The starting design is an 82-residue minibinder directed at a GrpB family protein. It lays two helices against the target and ends in a short loop that reaches in among the target's strands and helices.

Target: MSKIPVIIVDYDPAWPGLFNTLKSSVEMSLGEVALSIEHVGSTSVPGLAAKPIIDMDVIVRAEDLGKATALLANIGYVHDGDGGIPGRERFRPPTGLPKHHLYVCAADNPELKHHLQFRDYLRAHPDAAAEYGLLKKHLAAVYGDDREGYSVAKTEFITTILSRCSYFCGALL

Starting design: SEELRERRRREEEAIILYAMKRILVGQYEFLEEILEFLEEKMSDEELKDPEKIIKKRQRGLEKEIEELKKLIRKALSPFSNY

Backbone model:
Amino acid sequence: MSKIPVIIVDYDPAWPGLFNTLKSSVEMSLGEVALSIEHVGSTSVPGLAAKPIIDMDVIVRAEDLGKATALLANIGYVHDGDGGIPGRERFRPPTGLPKHHLYVCAADNPELKHHLQFRDYLRAHPDAAAEYGLLKKHLAAVYGDDREGYSVAKTEFITTILSRCSYFCGALL
Amino acid sequence: SEELRERRRREEEAIILYAMKRILVGQYEFLEEILEFLEEKMSDEELKDPEKIIKKRQRGLEKEIEELKKLIRKALSPFSNY
């Protein structure tokens, strides 16, 4: 019963390649059921320090959520509920793969929109990405193995960035 | 937007629940310190009743702490994987 500390590492340029390998495997299983597969989360932002875990959002048509679940089970993914986010299904990966989180959702899911907005904002604003990376390293040092405290402390930054995304989207000329 | 207002409400809820968790964890740790002190100063027979009371309180606090962890994780769900 050991607590595992929150570990934040510098950006690893191998992360896009790891994502693409995982994406290829999922695409092979899902075929046309997968409308697209997005690299999200902090490992998707060049230069951003992160936990070394790939985050993937698989986009499907809403009616295909059940079919996608069955196809993913055939390659060893275990459906793990929605995690409290309606319309976004969480999956635990099989052993022997690079560490990753896999989610399946419909294209119009608000959480997908927010993941893409957050990612795209940080990709376009290296100063904000650097600020977030420094924040995460600081919080990991302060909270140690207190994963709830680490996660609670990040929410204000996330909400602030998403608010900026909403303003920029509304103001585009 | 309503989605961003809901995220702020979940954020505030998580902060409050986390603060409550920290208070209960502190109480649990204080009871451990008391038990360690009593064990150094008392025989096994003398310690029997106080240890039982302290352990019963610790089990109650552990249950409350676990419930708060579940509530915190639920409140944090809109912020997962950022």
């Amino acid at each position: 019963m050991s607590k595992i500390p929150v570990i934040i590492v510098d950006y690893d340029p191998a992360w896009p390649g790891l994502f693409n390998t995982l994406k290829s495997s999922v695409e092979m299983s899902l075929g046309e059921v997968a409308l697209s597969i997005e690299h999200v989360g902090s490992t998707s932002v060049p230069g951003l320090a992160a936990k070394p875990i790939i985050d993937m959002d698989v986009i499907v048509r809403a009616e295909d959520l059940g079919k996608a679940t069955a196809l993913l089970a055939n390659i060893g993914y275990v459906h793990d509920g929605d995690g409290g986010i309606p319309g976004r299904e969480r999956f635990r990966p099989p052993t022997g793969l690079p560490k990753h989180h896999l989610y399946v959702c419909a294209a119009d899911n608000p959480e997908l929109k927010h993941h893409l907005q957050f990612r795209d904002y940080l990709r376009a604003h290296p100063d904000a990405a650097a600020e977030y990376g420094l924040l995460k390293k600081h919080l990991a040092a302060v909270y140690g193995d207190d994963r709830e405290g680490y996660s609670v402390a990040k929410t204000e930054f996330i909400t602030t960035i998403l608010s900026r995304c909403s303003y920029f989207c509304g103001a585009l000329l | 937007s309503e989605e961003l207002r809901e995220r702020r409400r979940r954020e505030e809820e998580a902060i409050i629940l986390y603060a409550m968790k920290r208070i209960l964890v502190g109480q649990y740790e204080f009871l451990e310190e008391i038990l360690e002190f009593l064990e150094e100063k008392m025989s096994d027979e003398e310690l029997k009743d106080p240890e039982k009371i302290i352990k019963k309180r610790q089990r109650g606090l552990e249950k409350e702490i676990e419930e708060l962890k579940k509530l915190i994780r639920k409140a944090l769900s809109p912020f997962s994987n950022y």

The binder's first helix runs from Arg7, paired with the target's Glu111, to Tyr18 and Lys21, beside the target's acidic Asp146 and Glu148. Its second helix rests Ile72 and Leu76 on the target's Glu148, Ser151 and Val152, and its loop spans Pro78 to Tyr82. All structures and binding outcomes here come from computation, not measurement.

## Round 1: Asn81 to Gly

Changing binder Asn81 to Gly is predicted to stabilize the complex. In the terminal loop, Asn hydrogen-bonds to the target's Asp55, His101 and Tyr103, whereas Gly only grazes that area. Meanwhile binder Ser77 gains hydrogen bonds to target Arg88, and binder Lys69 meets target Glu148. Glycine's small size and flexibility may let the loop settle better, outweighing the lost bonds. This variant becomes the current lead.

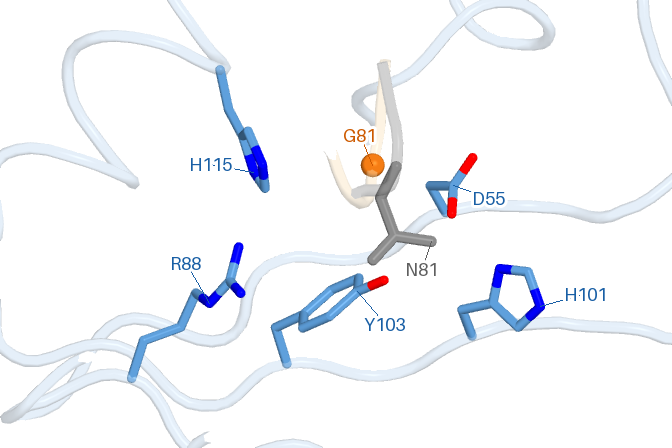
Asn81 to Gly near target Asp55, Arg88, His101 and Tyr103, with the old side chain gray, the new one orange and target residues blue. Only one of the repeated predictions is pictured each time, with dashes for its possible hydrogen bonds; only those that persist from model to model count as bonds in the text.

## Round 2: Arg7 to Gln, Pro78 to His

Together, binder Arg7 to Gln and Pro78 to His are predicted to destabilize the complex severely. In the lead, Arg7 forms a salt bridge with target Glu111 and a hydrogen bond to His114, while the loop's Pro78 leans on target Ile85. Gln lacks the charge and His lacks proline's rigidity. The variant has no reliable placement, and either mutation could be responsible.

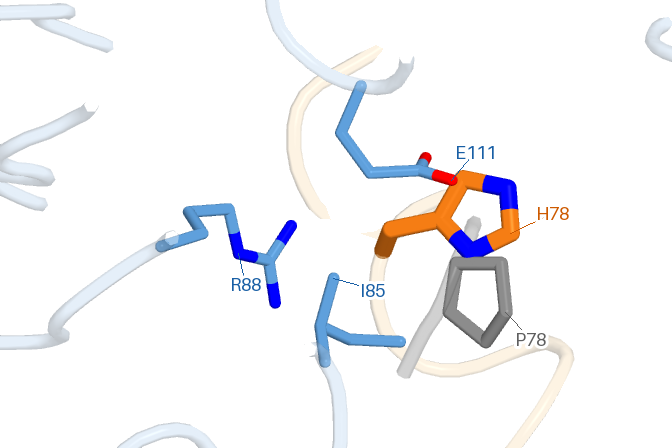
Pro78 to His, with target Ile85, Arg88 and Glu111.

## Round 3: Tyr18 to Phe, Pro78 to Ile

Pairing binder Tyr18 to Phe with Pro78 to Ile gives a large predicted destabilization. Tyr18 lies against the target's Tyr143, Glu148 and Gly149 and hydrogen-bonds to Asp146. Phe has no hydroxyl for that bond, and Ile alters the loop beside target Ile85. How the variant sits is uncertain, and the two effects cannot be separated.

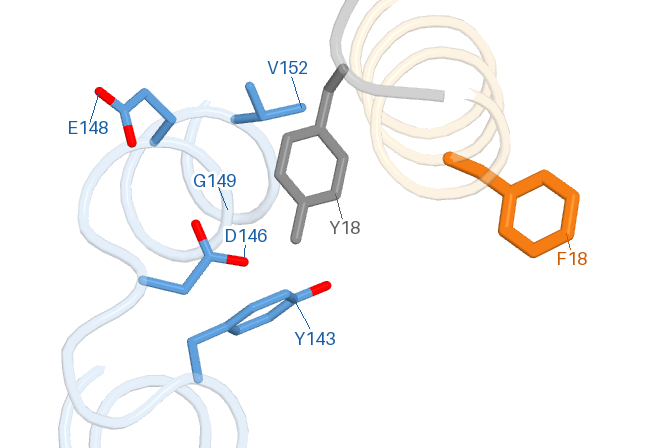
Tyr18 to Phe, laid onto the earlier design's pose, with target Tyr143, Asp146, Glu148 and Gly149.

## Round 4: Tyr82 to Leu

With binder Tyr82 changed to Leu, the complex is predicted to be far less stable. This terminal tyrosine nestles among the target's His114, His115, Phe118, Ile158 and Leu162. Leu is hydrophobic but shorter, with neither ring nor hydroxyl, so it probably fits this pocket poorly. No dependable pose emerges.

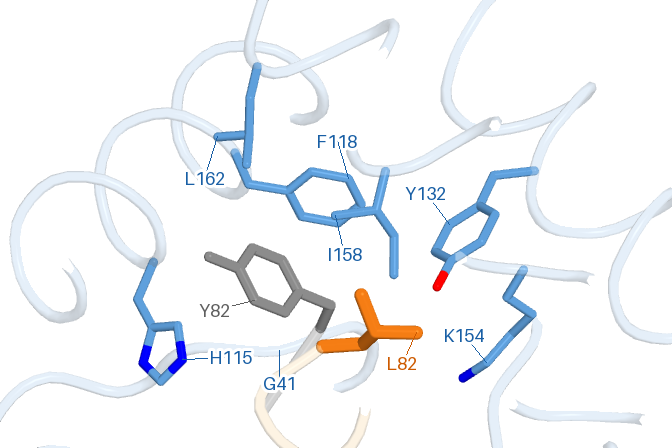
Tyr82 to Leu, laid onto the earlier design's pose, with target His115, Phe118, Ile158 and Leu162.

## Round 5: Lys74 to Phe, Pro78 to Thr

Binder Lys74 to Phe, combined with Pro78 to Thr, is predicted to destabilize the complex greatly. Lys74, on the second helix, only brushes target Gly83, and Pro78 contacts target Ile85. The pair trades a charge for a bulky ring and frees the loop backbone, but the modelled arrangement is too doubtful to show which matters.

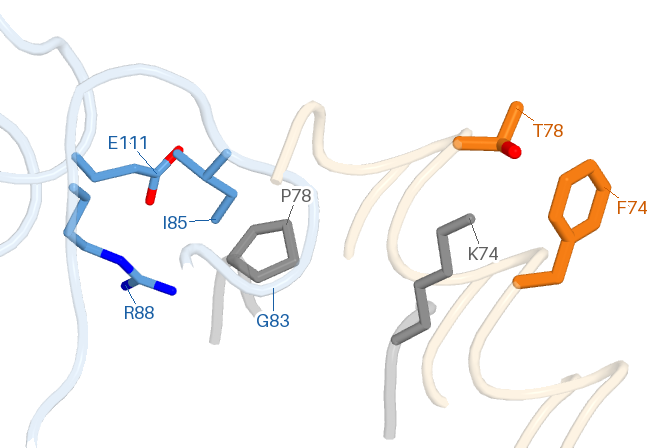
Lys74 to Phe and Pro78 to Thr, laid onto the earlier design's pose, with target Gly83, Ile85 and Arg88.

## Round 6: Leu76 to Pro

Mutating binder Leu76 to Pro brings a steep drop in predicted stability. Leu covers the target's Ser151 and Val152 from the end of the second helix. Proline reaches less far and cannot donate a backbone hydrogen bond, so it may spoil both the contact and the helix. The variant cannot be positioned with confidence.

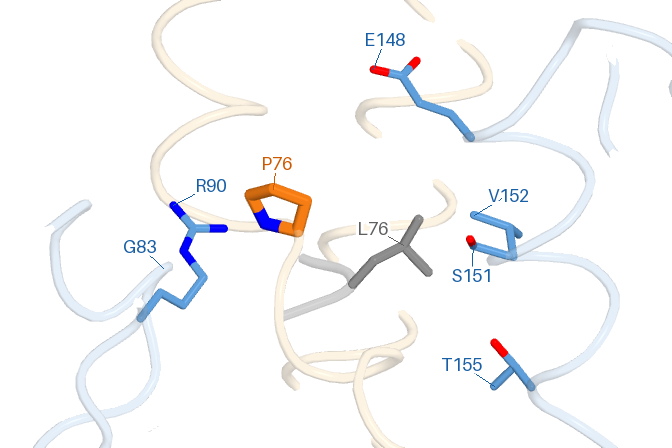
Leu76 to Pro, with target Glu148, Ser151, Val152 and Thr155.

## Round 7: Ile72 to His

Binder Ile72 to His is predicted to destabilize the complex heavily. Ile, on the second helix, rests against target Glu148, whose side chain has a nonpolar stem beneath its charge. A flat, polar imidazole may suit that spot less well, though the model offers no trustworthy pose to check.

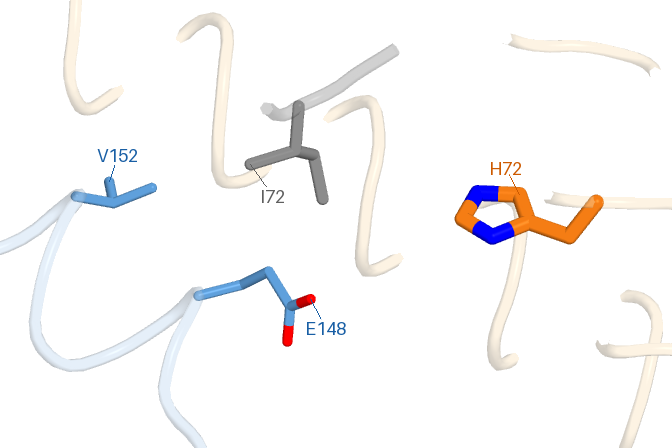
Ile72 to His, laid onto the earlier design's pose, with target Glu148 and Val152.

## Round 8: Lys21 to Arg

Exchanging binder Lys21 for Arg is predicted to leave the complex much less stable. From the first helix, Lys forms salt bridges with target Asp146 and Glu148, while Arg keeps only the one to Asp146. Arginine's broader tip may be awkward here, but the contacts alone do not explain so large an effect.

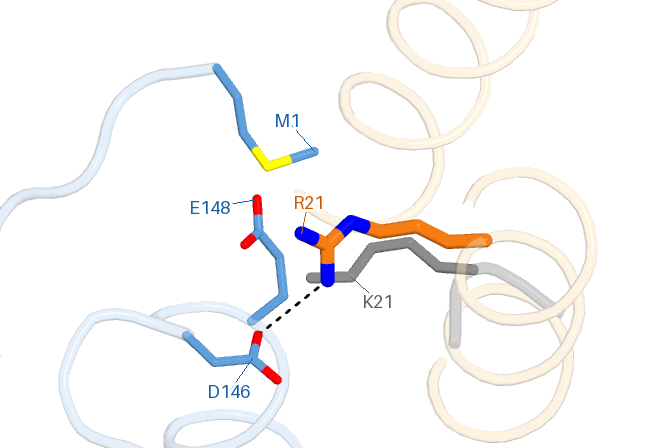
Lys21 to Arg, with target Asp146 and Glu148.

## Round 9: Tyr82 to Phe

For binder Tyr82 to Phe, the prediction is strong destabilization. Phe keeps the ring that lies by target His115 and Phe118, yet the binder's placement becomes unreliable. Taken with the Leu variant, this suggests that hydrophobic bulk is insufficient and the hydroxyl matters, although no bonding partner for it is evident.

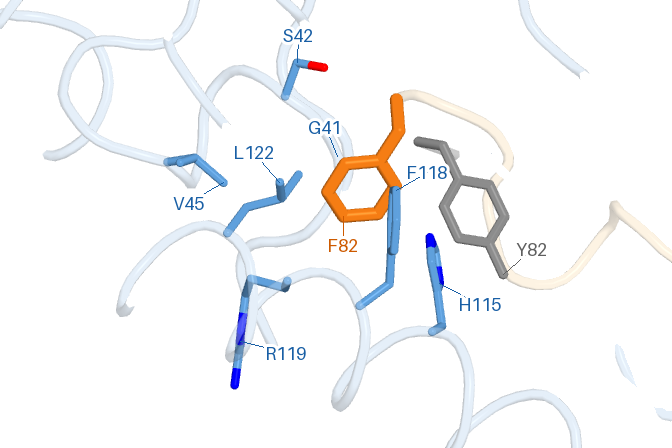
Tyr82 to Phe, with target Gly41, Ser42, His115 and Phe118.

## Round 10: Ser77 to Ala, Tyr82 to Phe

Making binder Ser77 to Ala alongside Tyr82 to Phe is predicted to destabilize the complex sharply. Ser77 ends the second helix and hydrogen-bonds to target Arg88 and the backbone of Gly83. Ala lacks its hydroxyl, and no convincing pose results. Since Phe82 alone has a similar effect, the cost of Ala77 remains unknown.

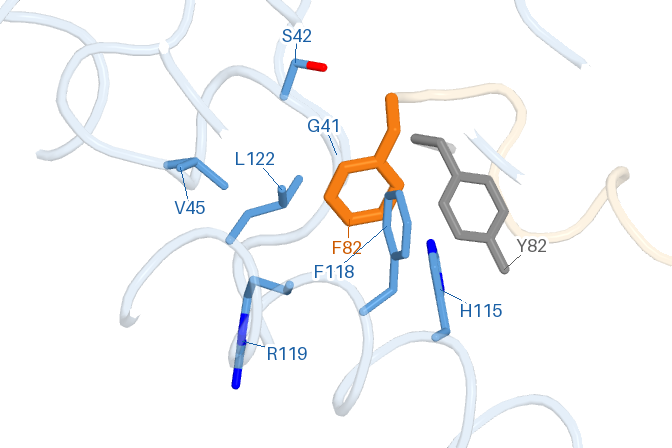
Tyr82 to Phe in the double mutant, with target Gly41, Ser42, His115 and Phe118.

## Round 11: Tyr18 to Phe, Lys21 to Tyr

The binder mutations Tyr18 to Phe and Lys21 to Tyr produce a major predicted loss of stability. They remove the groups that hydrogen-bond to target Asp146 and form salt bridges with Asp146 and Glu148. This may leave the acidic patch short of partners, but the pose is uncertain and neither mutation is isolated.

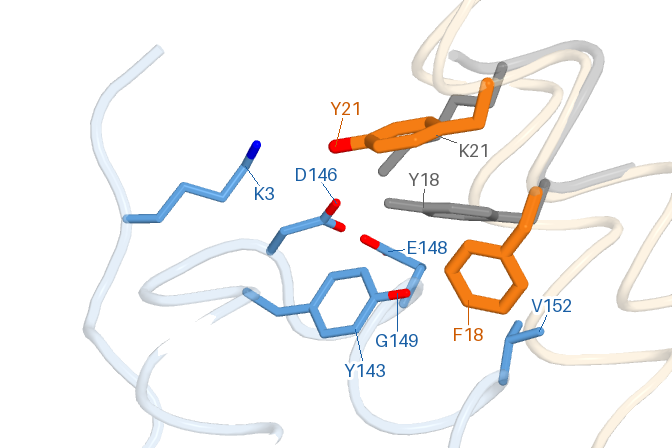
Tyr18 to Phe and Lys21 to Tyr, laid onto the earlier design's pose, with target Tyr143, Asp146 and Glu148.

## Round 12: Pro78 to Val

On its own, binder Pro78 to Val is predicted to destabilize the complex drastically. Val could in principle make a similar nonpolar contact with target Ile85, yet the model finds no secure placement. Proline's ring probably holds the loop in shape, which also fits the double mutants carrying His, Ile or Thr here.

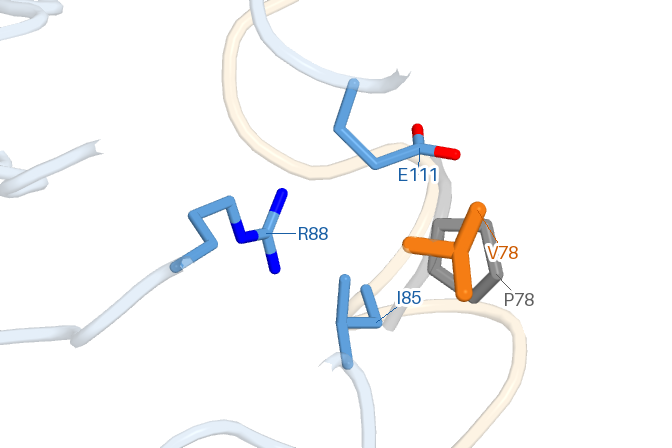
Pro78 to Val, with target Ile85, Arg88 and Glu111.

## Round 13: Leu4 to Tyr

Replacing binder Leu4 with Tyr is predicted to destabilize the complex. Near the start of the first helix, Leu touches target Leu162 and Ser163. Tyr keeps these, reaches Ser166 and hydrogen-bonds to the Leu162 backbone, but binder Lys69 loses contact with target Glu148. The larger ring may shift the whole binder, offsetting its local gains.

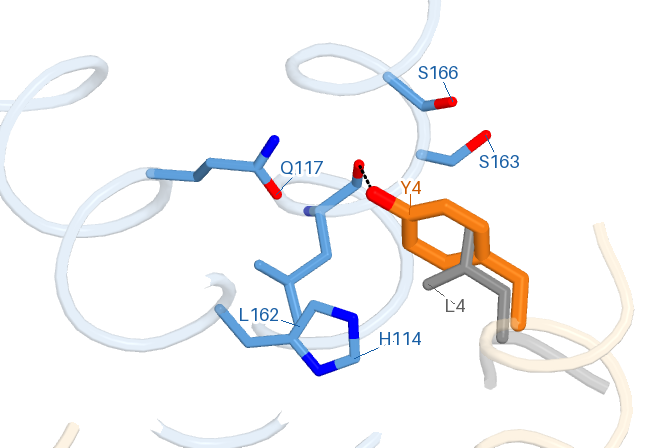
Leu4 to Tyr, with target Leu162, Ser163 and Ser166.

## Round 14: Glu11 to Arg

Switching binder Glu11 to Arg is predicted to stabilize the complex. This first-helix glutamate hydrogen-bonds to target Thr155 and the backbone of Glu156, placing like charges close together. Arg retains a bond to Thr155 and forms a salt bridge with Glu156, likely turning repulsion into attraction. Arg11 joins Gly81 in the current lead.

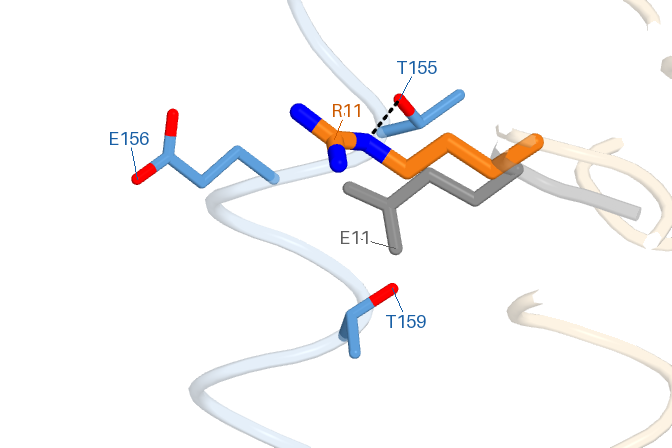
Glu11 to Arg, with target Thr155, Glu156 and Thr159.

## Round 15: Tyr28 to Phe

Binder Tyr28 to Phe lowers the predicted stability of the complex. Neither residue makes a lasting contact with the target from this first-helix position, so the contacts do not explain the result.

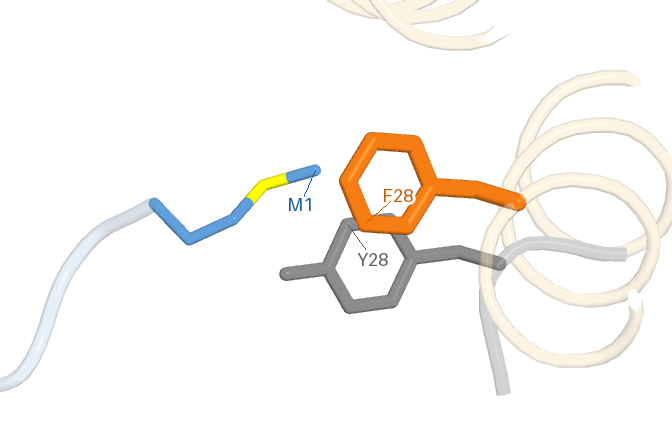
Tyr28 to Phe, with target Met1.

## Round 16: Lys21 to Tyr, Ser80 to Asp

Introduced together, binder Lys21 to Tyr and Ser80 to Asp are predicted to stabilize the complex. In the loop, Asp80 keeps serine's contact with target Tyr103 and its backbone hydrogen bond to His115, and adds salt bridges to Arg88 and Arg90. Tyr21 gives up the salt bridges to target Asp146 and Glu148, and binder Ser77 loses its side-chain bond to target Arg88.

The new charge pairing plausibly outweighs these losses, but neither mutation is tested alone. Evidently, positive charge at binder position 21 is dispensable in this setting. Both mutations enter the current lead.

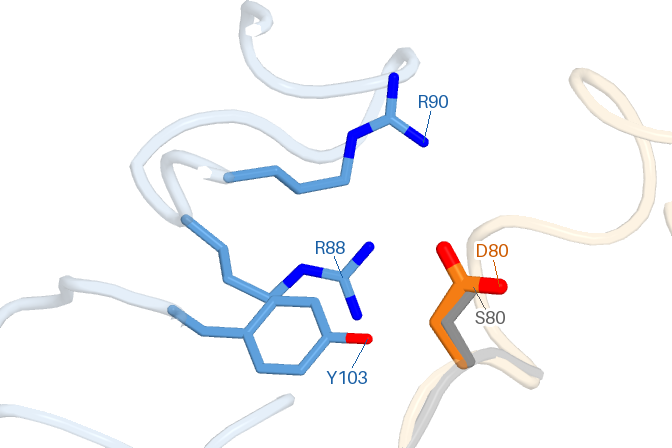
Ser80 to Asp, with target Arg88, Arg90 and Tyr103.

## Round 17: Arg11 to Tyr

Turning binder Arg11 into Tyr is predicted to destabilize the complex. Tyr lies against target Val152, Thr155 and Glu156, but loses the hydrogen bond to Thr155 and the salt bridge to Glu156. As with the earlier Glu, the comparison suggests that this position favors positive charge.

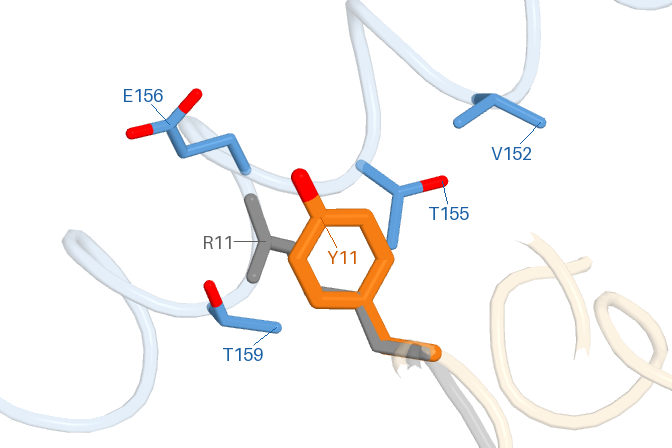
Arg11 to Tyr, with target Val152, Thr155 and Glu156.

## Round 18: Tyr28 to Trp

Binder Tyr28 to Trp leaves predicted stability essentially unchanged. Both rings now touch target Met1, and with Trp, binder Arg10 gains a hydrogen bond to the backbone of target Gly84, to no net benefit. The current lead keeps Tyr28.

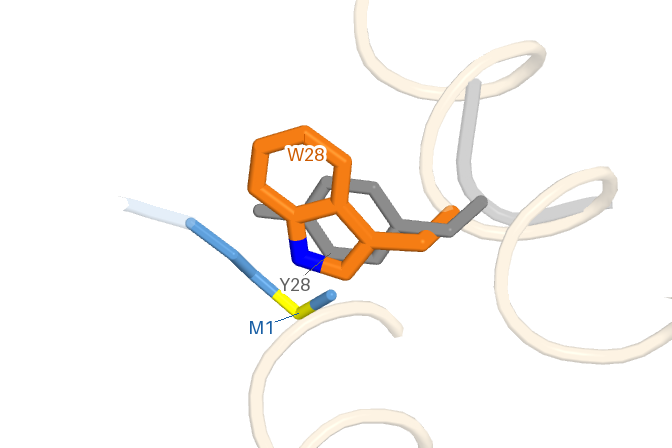
Tyr28 to Trp, with target Met1.

## What the target wants

The best design overall carries Glu11 to Arg, Lys21 to Tyr, Ser80 to Asp and Asn81 to Gly. Its interface is modelled with confidence, and its complex is predicted to be far more stable than the starting one.

Final design: SEELRERRRRREEAIILYAMYRILVGQYEFLEEILEFLEEKMSDEELKDPEKIIKKRQRGLEKEIEELKKLIRKALSPFDGY

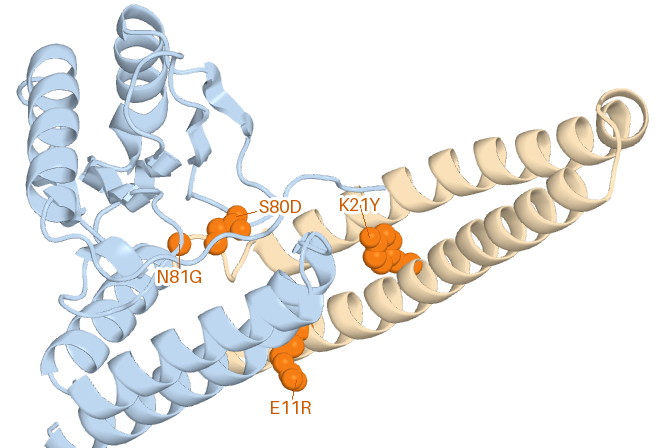
The whole final complex, with the target pale blue, the binder pale orange and side chains that differ from the start as orange spheres.

The predictions favor a precisely shaped binder loop: rigid Pro78 against target Ile85, small Gly81 bonding backbone to backbone with target Gly41, and Tyr82, hydroxyl included, beside target His115 and Phe118. They also favor complementary charge, with binder Arg11 facing target Glu156 and, on evidence shared with Tyr21, binder Asp80 facing target Arg88 and Arg90.

On the helices, they favor aliphatic Ile72 and Leu76 over the target's Glu148 to Val152 stretch. Binder Arg7, Tyr18 and Ser77 retain polar contacts with target Glu111, Asp146 and Gly83 respectively, though none is tested alone.

The predictions disfavor replacing binder Pro78 or Tyr82, and argue against Tyr at binder position 4, Glu or Tyr at 11, Arg at 21, Phe at 28, His at 72 and Pro at 76.